# Minibinder substitutions against an HTH tetR-type domain-containing protein from Chloroflexota

Target sequence: MPKVIEDMQIFQAVIKTIAERGYAGATTRQIAETAGVSEVTLFRKYGSKAELVKRTINSLVEQSEFKTATQYTGDIRADLLRVLKAYREGVIRNEHFFFVLFAELSRNPELADSFSQPLGLFQSIGQLLVRYQSDGVLKPENPLHSVASLLGPLIYFSMISRSSGDTSMPPVELDTHVLHFLKGRCQSVEQQRG

Starting binder sequence: SARMTLIALRFAKNVLNFSYMLLAGSEHMLEKEQASIKRNGGPNPEQRLREIAAALREIRAGKRRVERGMRAWRRAMRAFERAT

Every structure and binding outcome described here is computed rather than measured.

## Contacts along the binder's first helix

Step 1 changes the binder's isoleucine 7 to valine and arginine 74 to valine. Predicted target engagement is reduced relative to the starting design, which remains the current lead. In that design, Ile7 packs against target Ser164, while Arg74, on the second helix, lies near the like-charged target Arg107. The variant has no reliable pose. Valine shortens one contact residue and removes a potentially repulsive charge, but the two effects cannot be separated.

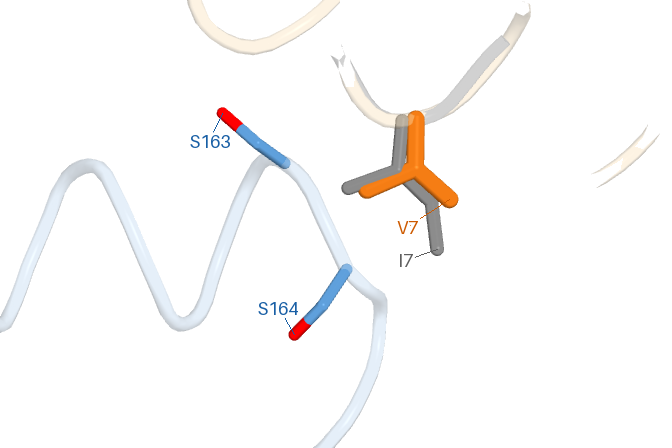
Isoleucine 7 to valine, overlaid on the earlier pose near target Ser163 and Ser164, with the old side chain gray, the new one orange and target residues blue. These views use one predicted model apiece and draw its polar contacts as dashes; the text goes by what most predictions agree on, which may be fewer bonds.

Step 2 changes tyrosine 20 to phenylalanine. Predicted affinity is sharply reduced. Tyr20 rests on target Leu105 and Ser106, whereas the variant cannot be placed with confidence. Only the hydroxyl is removed, which suggests that this partly polar site favors it, although no hydrogen bond is modelled there.

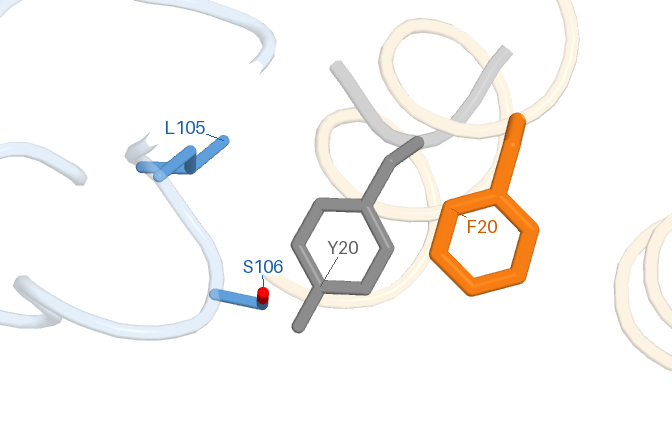
Tyrosine 20 to phenylalanine, with target Leu105 and Ser106.

Step 3 installs valine 15 to isoleucine, and the binder is predicted to be far inferior. Val15 only grazes target Met159, and the variant's binding mode is uncertain. So marginal a contact does not explain the cost of one added carbon.

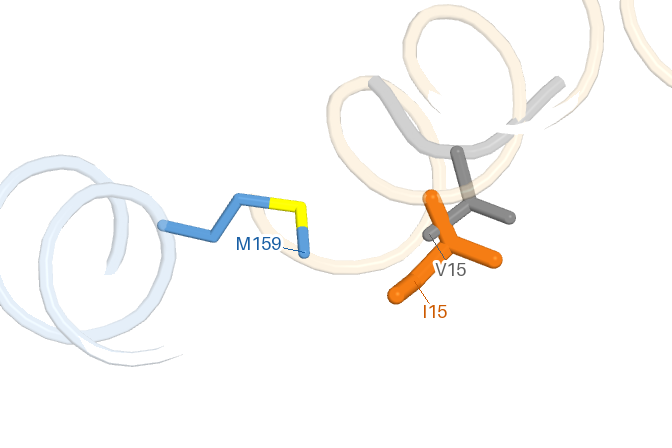
Valine 15 to isoleucine, beside target Met159.

Step 4 tests arginine 10 to phenylalanine. This variant is expected to bind much more weakly than the current lead. Arg10 lies against target Ser163, and no dependable pose emerges with phenylalanine. A flexible, charged side chain may suit this polar spot better than a rigid hydrophobic ring.

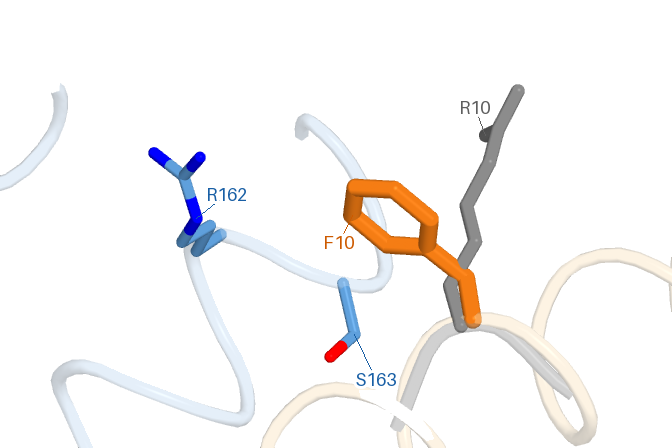
Arginine 10 to phenylalanine, overlaid on the earlier pose near target Arg162 and Ser163.

In step 5 the binder acquires phenylalanine 18 to methionine and tyrosine 20 to isoleucine, and the complex is predicted to be much less stable. Phe18 sits against the hydrophobic target residues Phe102, Ile155 and Met159, and Tyr20 covers target Leu105 and Ser106. The variant's placement is unresolved. Losing two aromatic rings plausibly weakens packing, but neither substitution can be blamed individually.

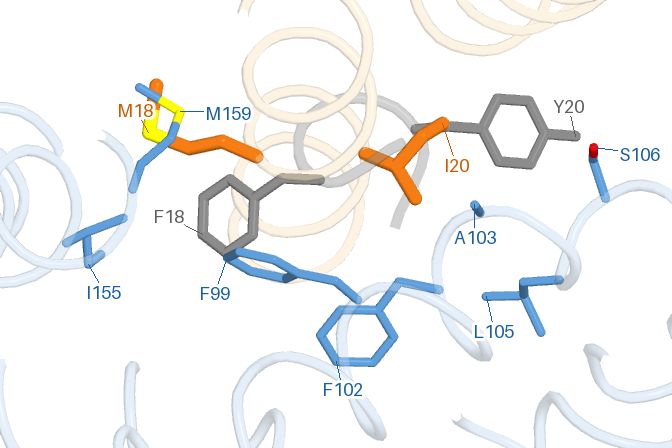
Phenylalanine 18 to methionine and tyrosine 20 to isoleucine, with target Phe102, Leu105, Ser106, Ile155 and Met159.

For step 6, leucine 22 to isoleucine with serine 26 to alanine, binding is expected to fall. Leu22 brushes target Leu119 and Phe122, while Ile22 reaches only Leu119. Binder position 26 stays in faint contact with target Leu119 as either residue. These small differences do not clearly account for the decline.

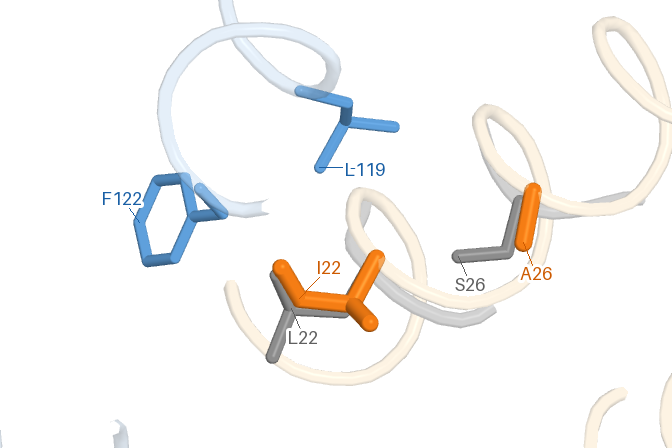
Leucine 22 to isoleucine and serine 26 to alanine, near target Leu119 and Phe122.

Step 7 changes isoleucine 7 to leucine. Modelled engagement is greatly reduced. The packing of Ile7 on target Ser164 gives way to an uncertain pose. Because the two residues are isomers, side-chain shape appears to matter here beyond size or hydrophobicity.

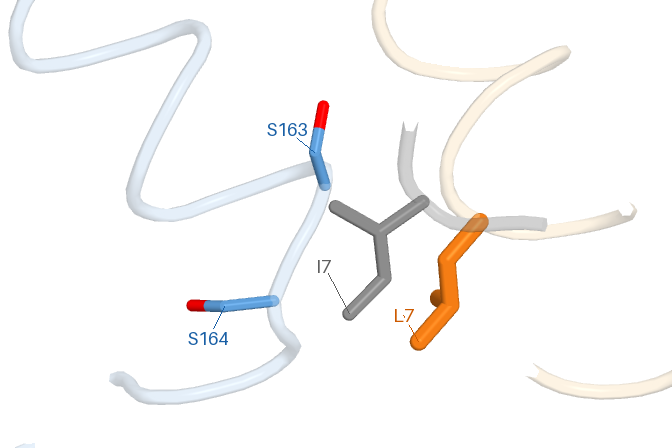
Isoleucine 7 to leucine, with target Ser163 and Ser164.

## The hydrophobic surface around target Phe102

Step 8 combines phenylalanine 18 to tryptophan with arginine 74 to glutamate. Predicted affinity drops steeply, so the starting design is still the current lead. Tryptophan enlarges the ring that meets target Phe102, Ile155 and Met159, and glutamate reverses the charge near target Arg107. The reversal might seem attractive, but the pair yields no trustworthy pose, and the responsible substitution is unknown.

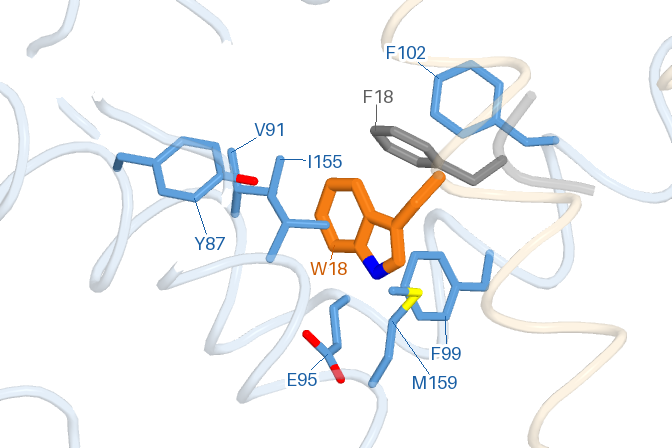
Phenylalanine 18 to tryptophan, shown with target Tyr87, Val91, Glu95, Phe99, Phe102, Ile155 and Met159.

Step 9 installs methionine 21 to phenylalanine, giving a binder predicted to be superior. Both residues contact target Phe102, Leu105, Phe115 and Leu119. With the partners unchanged, the gain probably reflects a better fit of the rigid ring among these aromatic and aliphatic side chains. The Phe21 variant becomes the current lead.

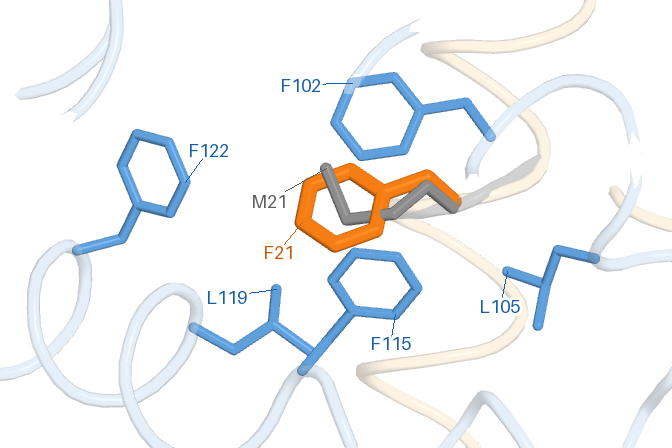
Methionine 21 to phenylalanine, among target Phe102, Leu105, Phe115, Leu119 and Phe122.

Step 10 tests phenylalanine 18 to tryptophan alone, with binding expected to be about on par with the current lead. The pose shifts. Trp18 keeps target Ile155 and Met159, leaves Phe102, reaches Tyr87, Val91, Ile92, Glu95 and Phe99, and hydrogen bonds to Glu95. Binder Asn17 moves from target Phe102 and Ala103 to Phe99. Binder Asn14 leaves target Phe99 to pack on Met159 and hydrogen bond to its backbone.

Gains and losses seem to cancel, and Phe18 is retained. Since this background contains Phe21, the result does not establish that Glu74 caused the loss in step 8.

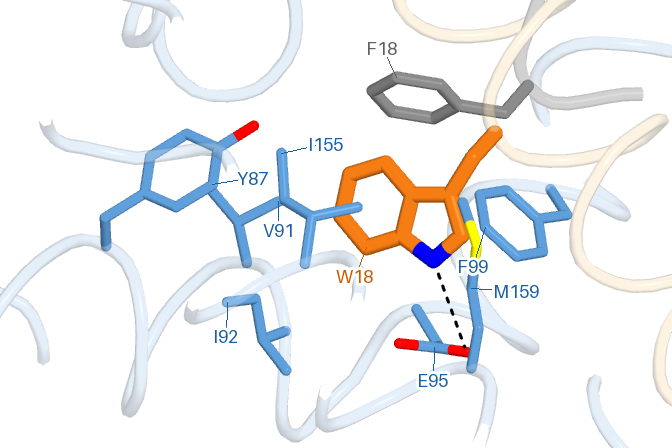
Phenylalanine 18 to tryptophan, with target Tyr87, Val91, Ile92, Glu95, Phe99, Ile155 and Met159.

In step 11 the binder acquires phenylalanine 18 to leucine, and the modelled complex is far less stable. Phe18 spans target Phe102, Ile155 and Met159, but the leucine variant has no well-defined pose. Together with the methionine and tryptophan variants, this suggests that the site needs a large aromatic residue, though that alone may not suffice.

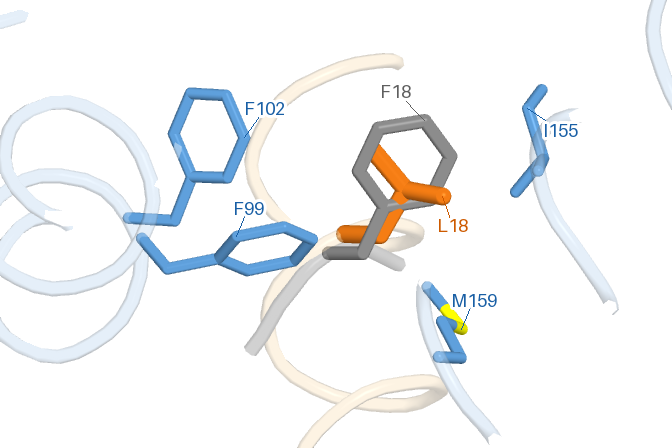
Phenylalanine 18 to leucine, with target Phe99, Phe102, Ile155 and Met159.

## The flanks of the hydrophobic surface

For step 12, isoleucine 7 to alanine with methionine 29 to glutamine, binding is predicted to fall markedly. In the current lead, Ile7 contacts target Ser163 and Ser164, and Met29 contacts target Leu119. The variant cannot be positioned reliably. Both substitutions remove nonpolar surface, toward opposite ends of the interface, and either or both could be responsible.

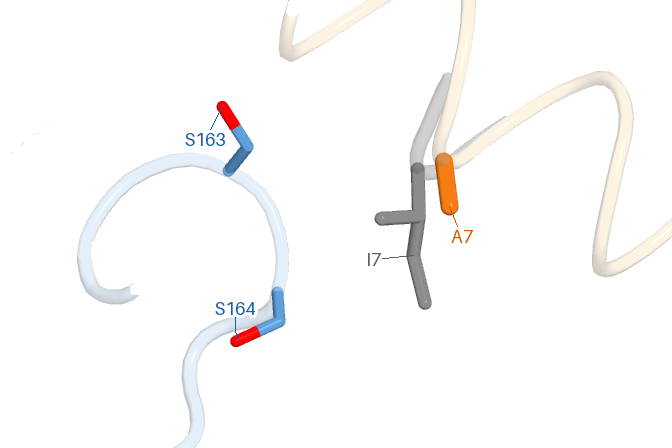
Isoleucine 7 to alanine, overlaid on the earlier pose near target Ser163 and Ser164.

Step 13 changes asparagine 17 to aspartate. Predicted engagement improves, and the variant, carrying Phe21 and Asp17, becomes the current lead. Aspartate is nearly the same size as asparagine and packs on the same target residues, Phe102 and Ala103. It adds a negative charge but forms no modelled salt bridge, so the contacts leave the gain unexplained.

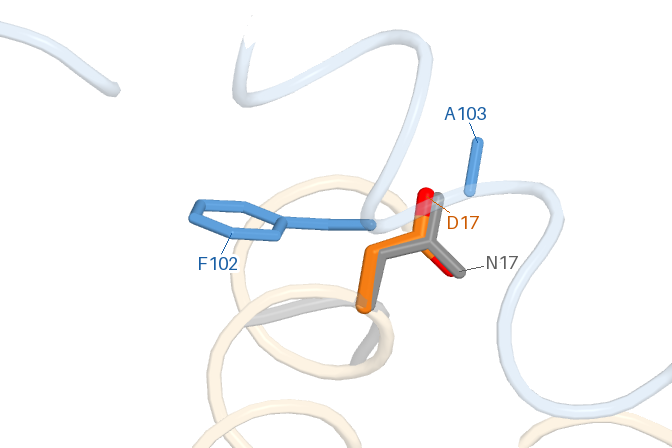
Asparagine 17 to aspartate, with target Phe102 and Ala103.

Step 14 changes asparagine 14 to histidine. Predicted affinity is essentially unchanged. Asn14 packs on target Phe99 and hydrogen bonds to target Ser163. His14 loses that bond but touches target Met159 and Arg162 as well as Phe99, while binder Arg10 gains a hydrogen bond to the backbone of target Ser163. The exchange appears even, and histidine is not carried forward.

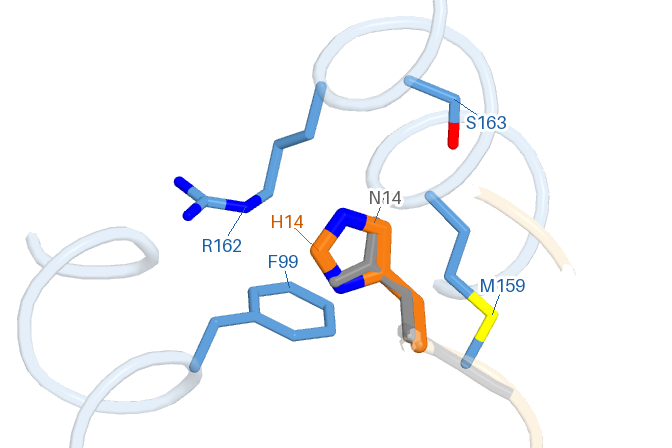
Asparagine 14 to histidine, with target Phe99, Met159, Arg162 and Ser163.

Step 15 installs asparagine 14 to aspartate and glycine 25 to valine. The binder is predicted to be superior and becomes the current lead. Asp14 keeps target Phe99, adds Met159, and trades the hydrogen bond to Ser163 for a salt bridge with Arg162. Where Gly25 scarcely reaches target Leu119, Val25 packs on both Phe115 and Leu119.

Elsewhere, binder Met29 gains contact with target Ser116, binder Phe11 loses a backbone hydrogen bond to target Ser163, and binder Arg74 no longer lies close to target Arg107. Charge pairing and added hydrophobic packing are both plausible sources of the gain, but neither substitution is tested alone.

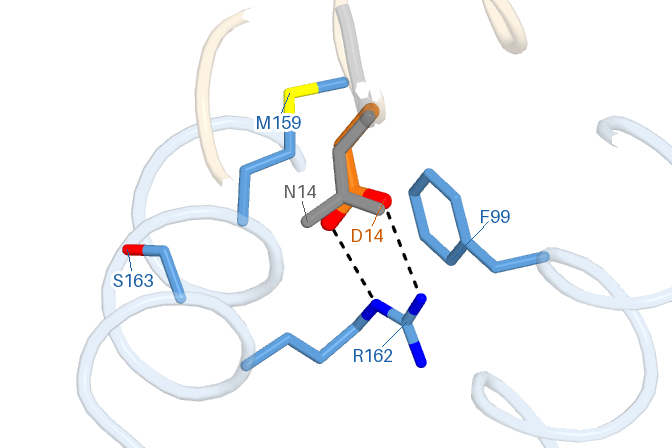
Asparagine 14 to aspartate, with target Phe99, Met159, Arg162 and Ser163.

## The complete interface

The best design overall carries Asp14, Asp17, Phe21 and Val25. It is predicted to bind far better than the starting design, with a confidently modelled interface.

Final binder sequence: SARMTLIALRFAKDVLDFSYFLLAVSEHMLEKEQASIKRNGGPNPEQRLREIAAALREIRAGKRRVERGMRAWRRAMRAFERAT

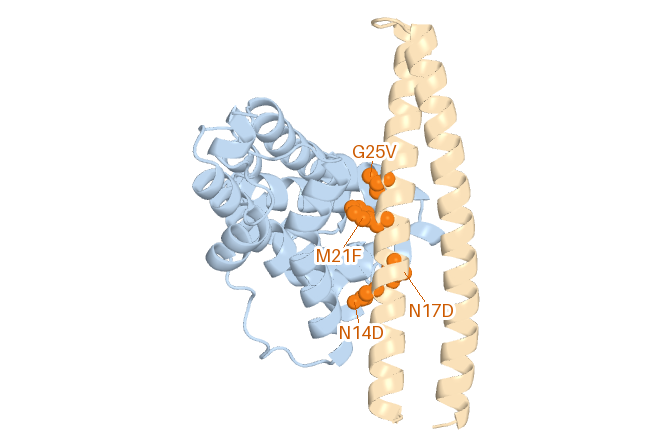
The final complex, with the target pale blue, the binder pale orange and side chains that differ from the start as orange spheres.

The predictions favor a binder helix that lays an aromatic core across this target's hydrophobic surface. Binder Phe18 meets target Phe102, Ile155 and Met159, and binder Phe21 meets target Phe102, Leu105 and Phe115. Tryptophan is tolerated at position 18 alongside Phe21, with a shifted pose. Binder Phe11, never varied, covers target Tyr156, Met159 and Ile160, while binder Val25 extends the nonpolar face to target Phe115 and Leu119.

Around this core, the favored binder has aspartate at 17 and, as tested together with Val25, aspartate at 14 opposite target Arg162. It keeps Ile7 and Arg10 by target Ser163, and Tyr20 on target Leu105 and Ser106. At the far end, binder Met29 touches target Ser116, and the unvaried His28 and Lys32 form a hydrogen bond and a salt bridge, respectively, with target Asp113.

The predictions disfavor leucine in place of the ring at binder position 18, phenylalanine at 10 or 20, and even the conservative changes of isoleucine 7 to leucine and valine 15 to isoleucine.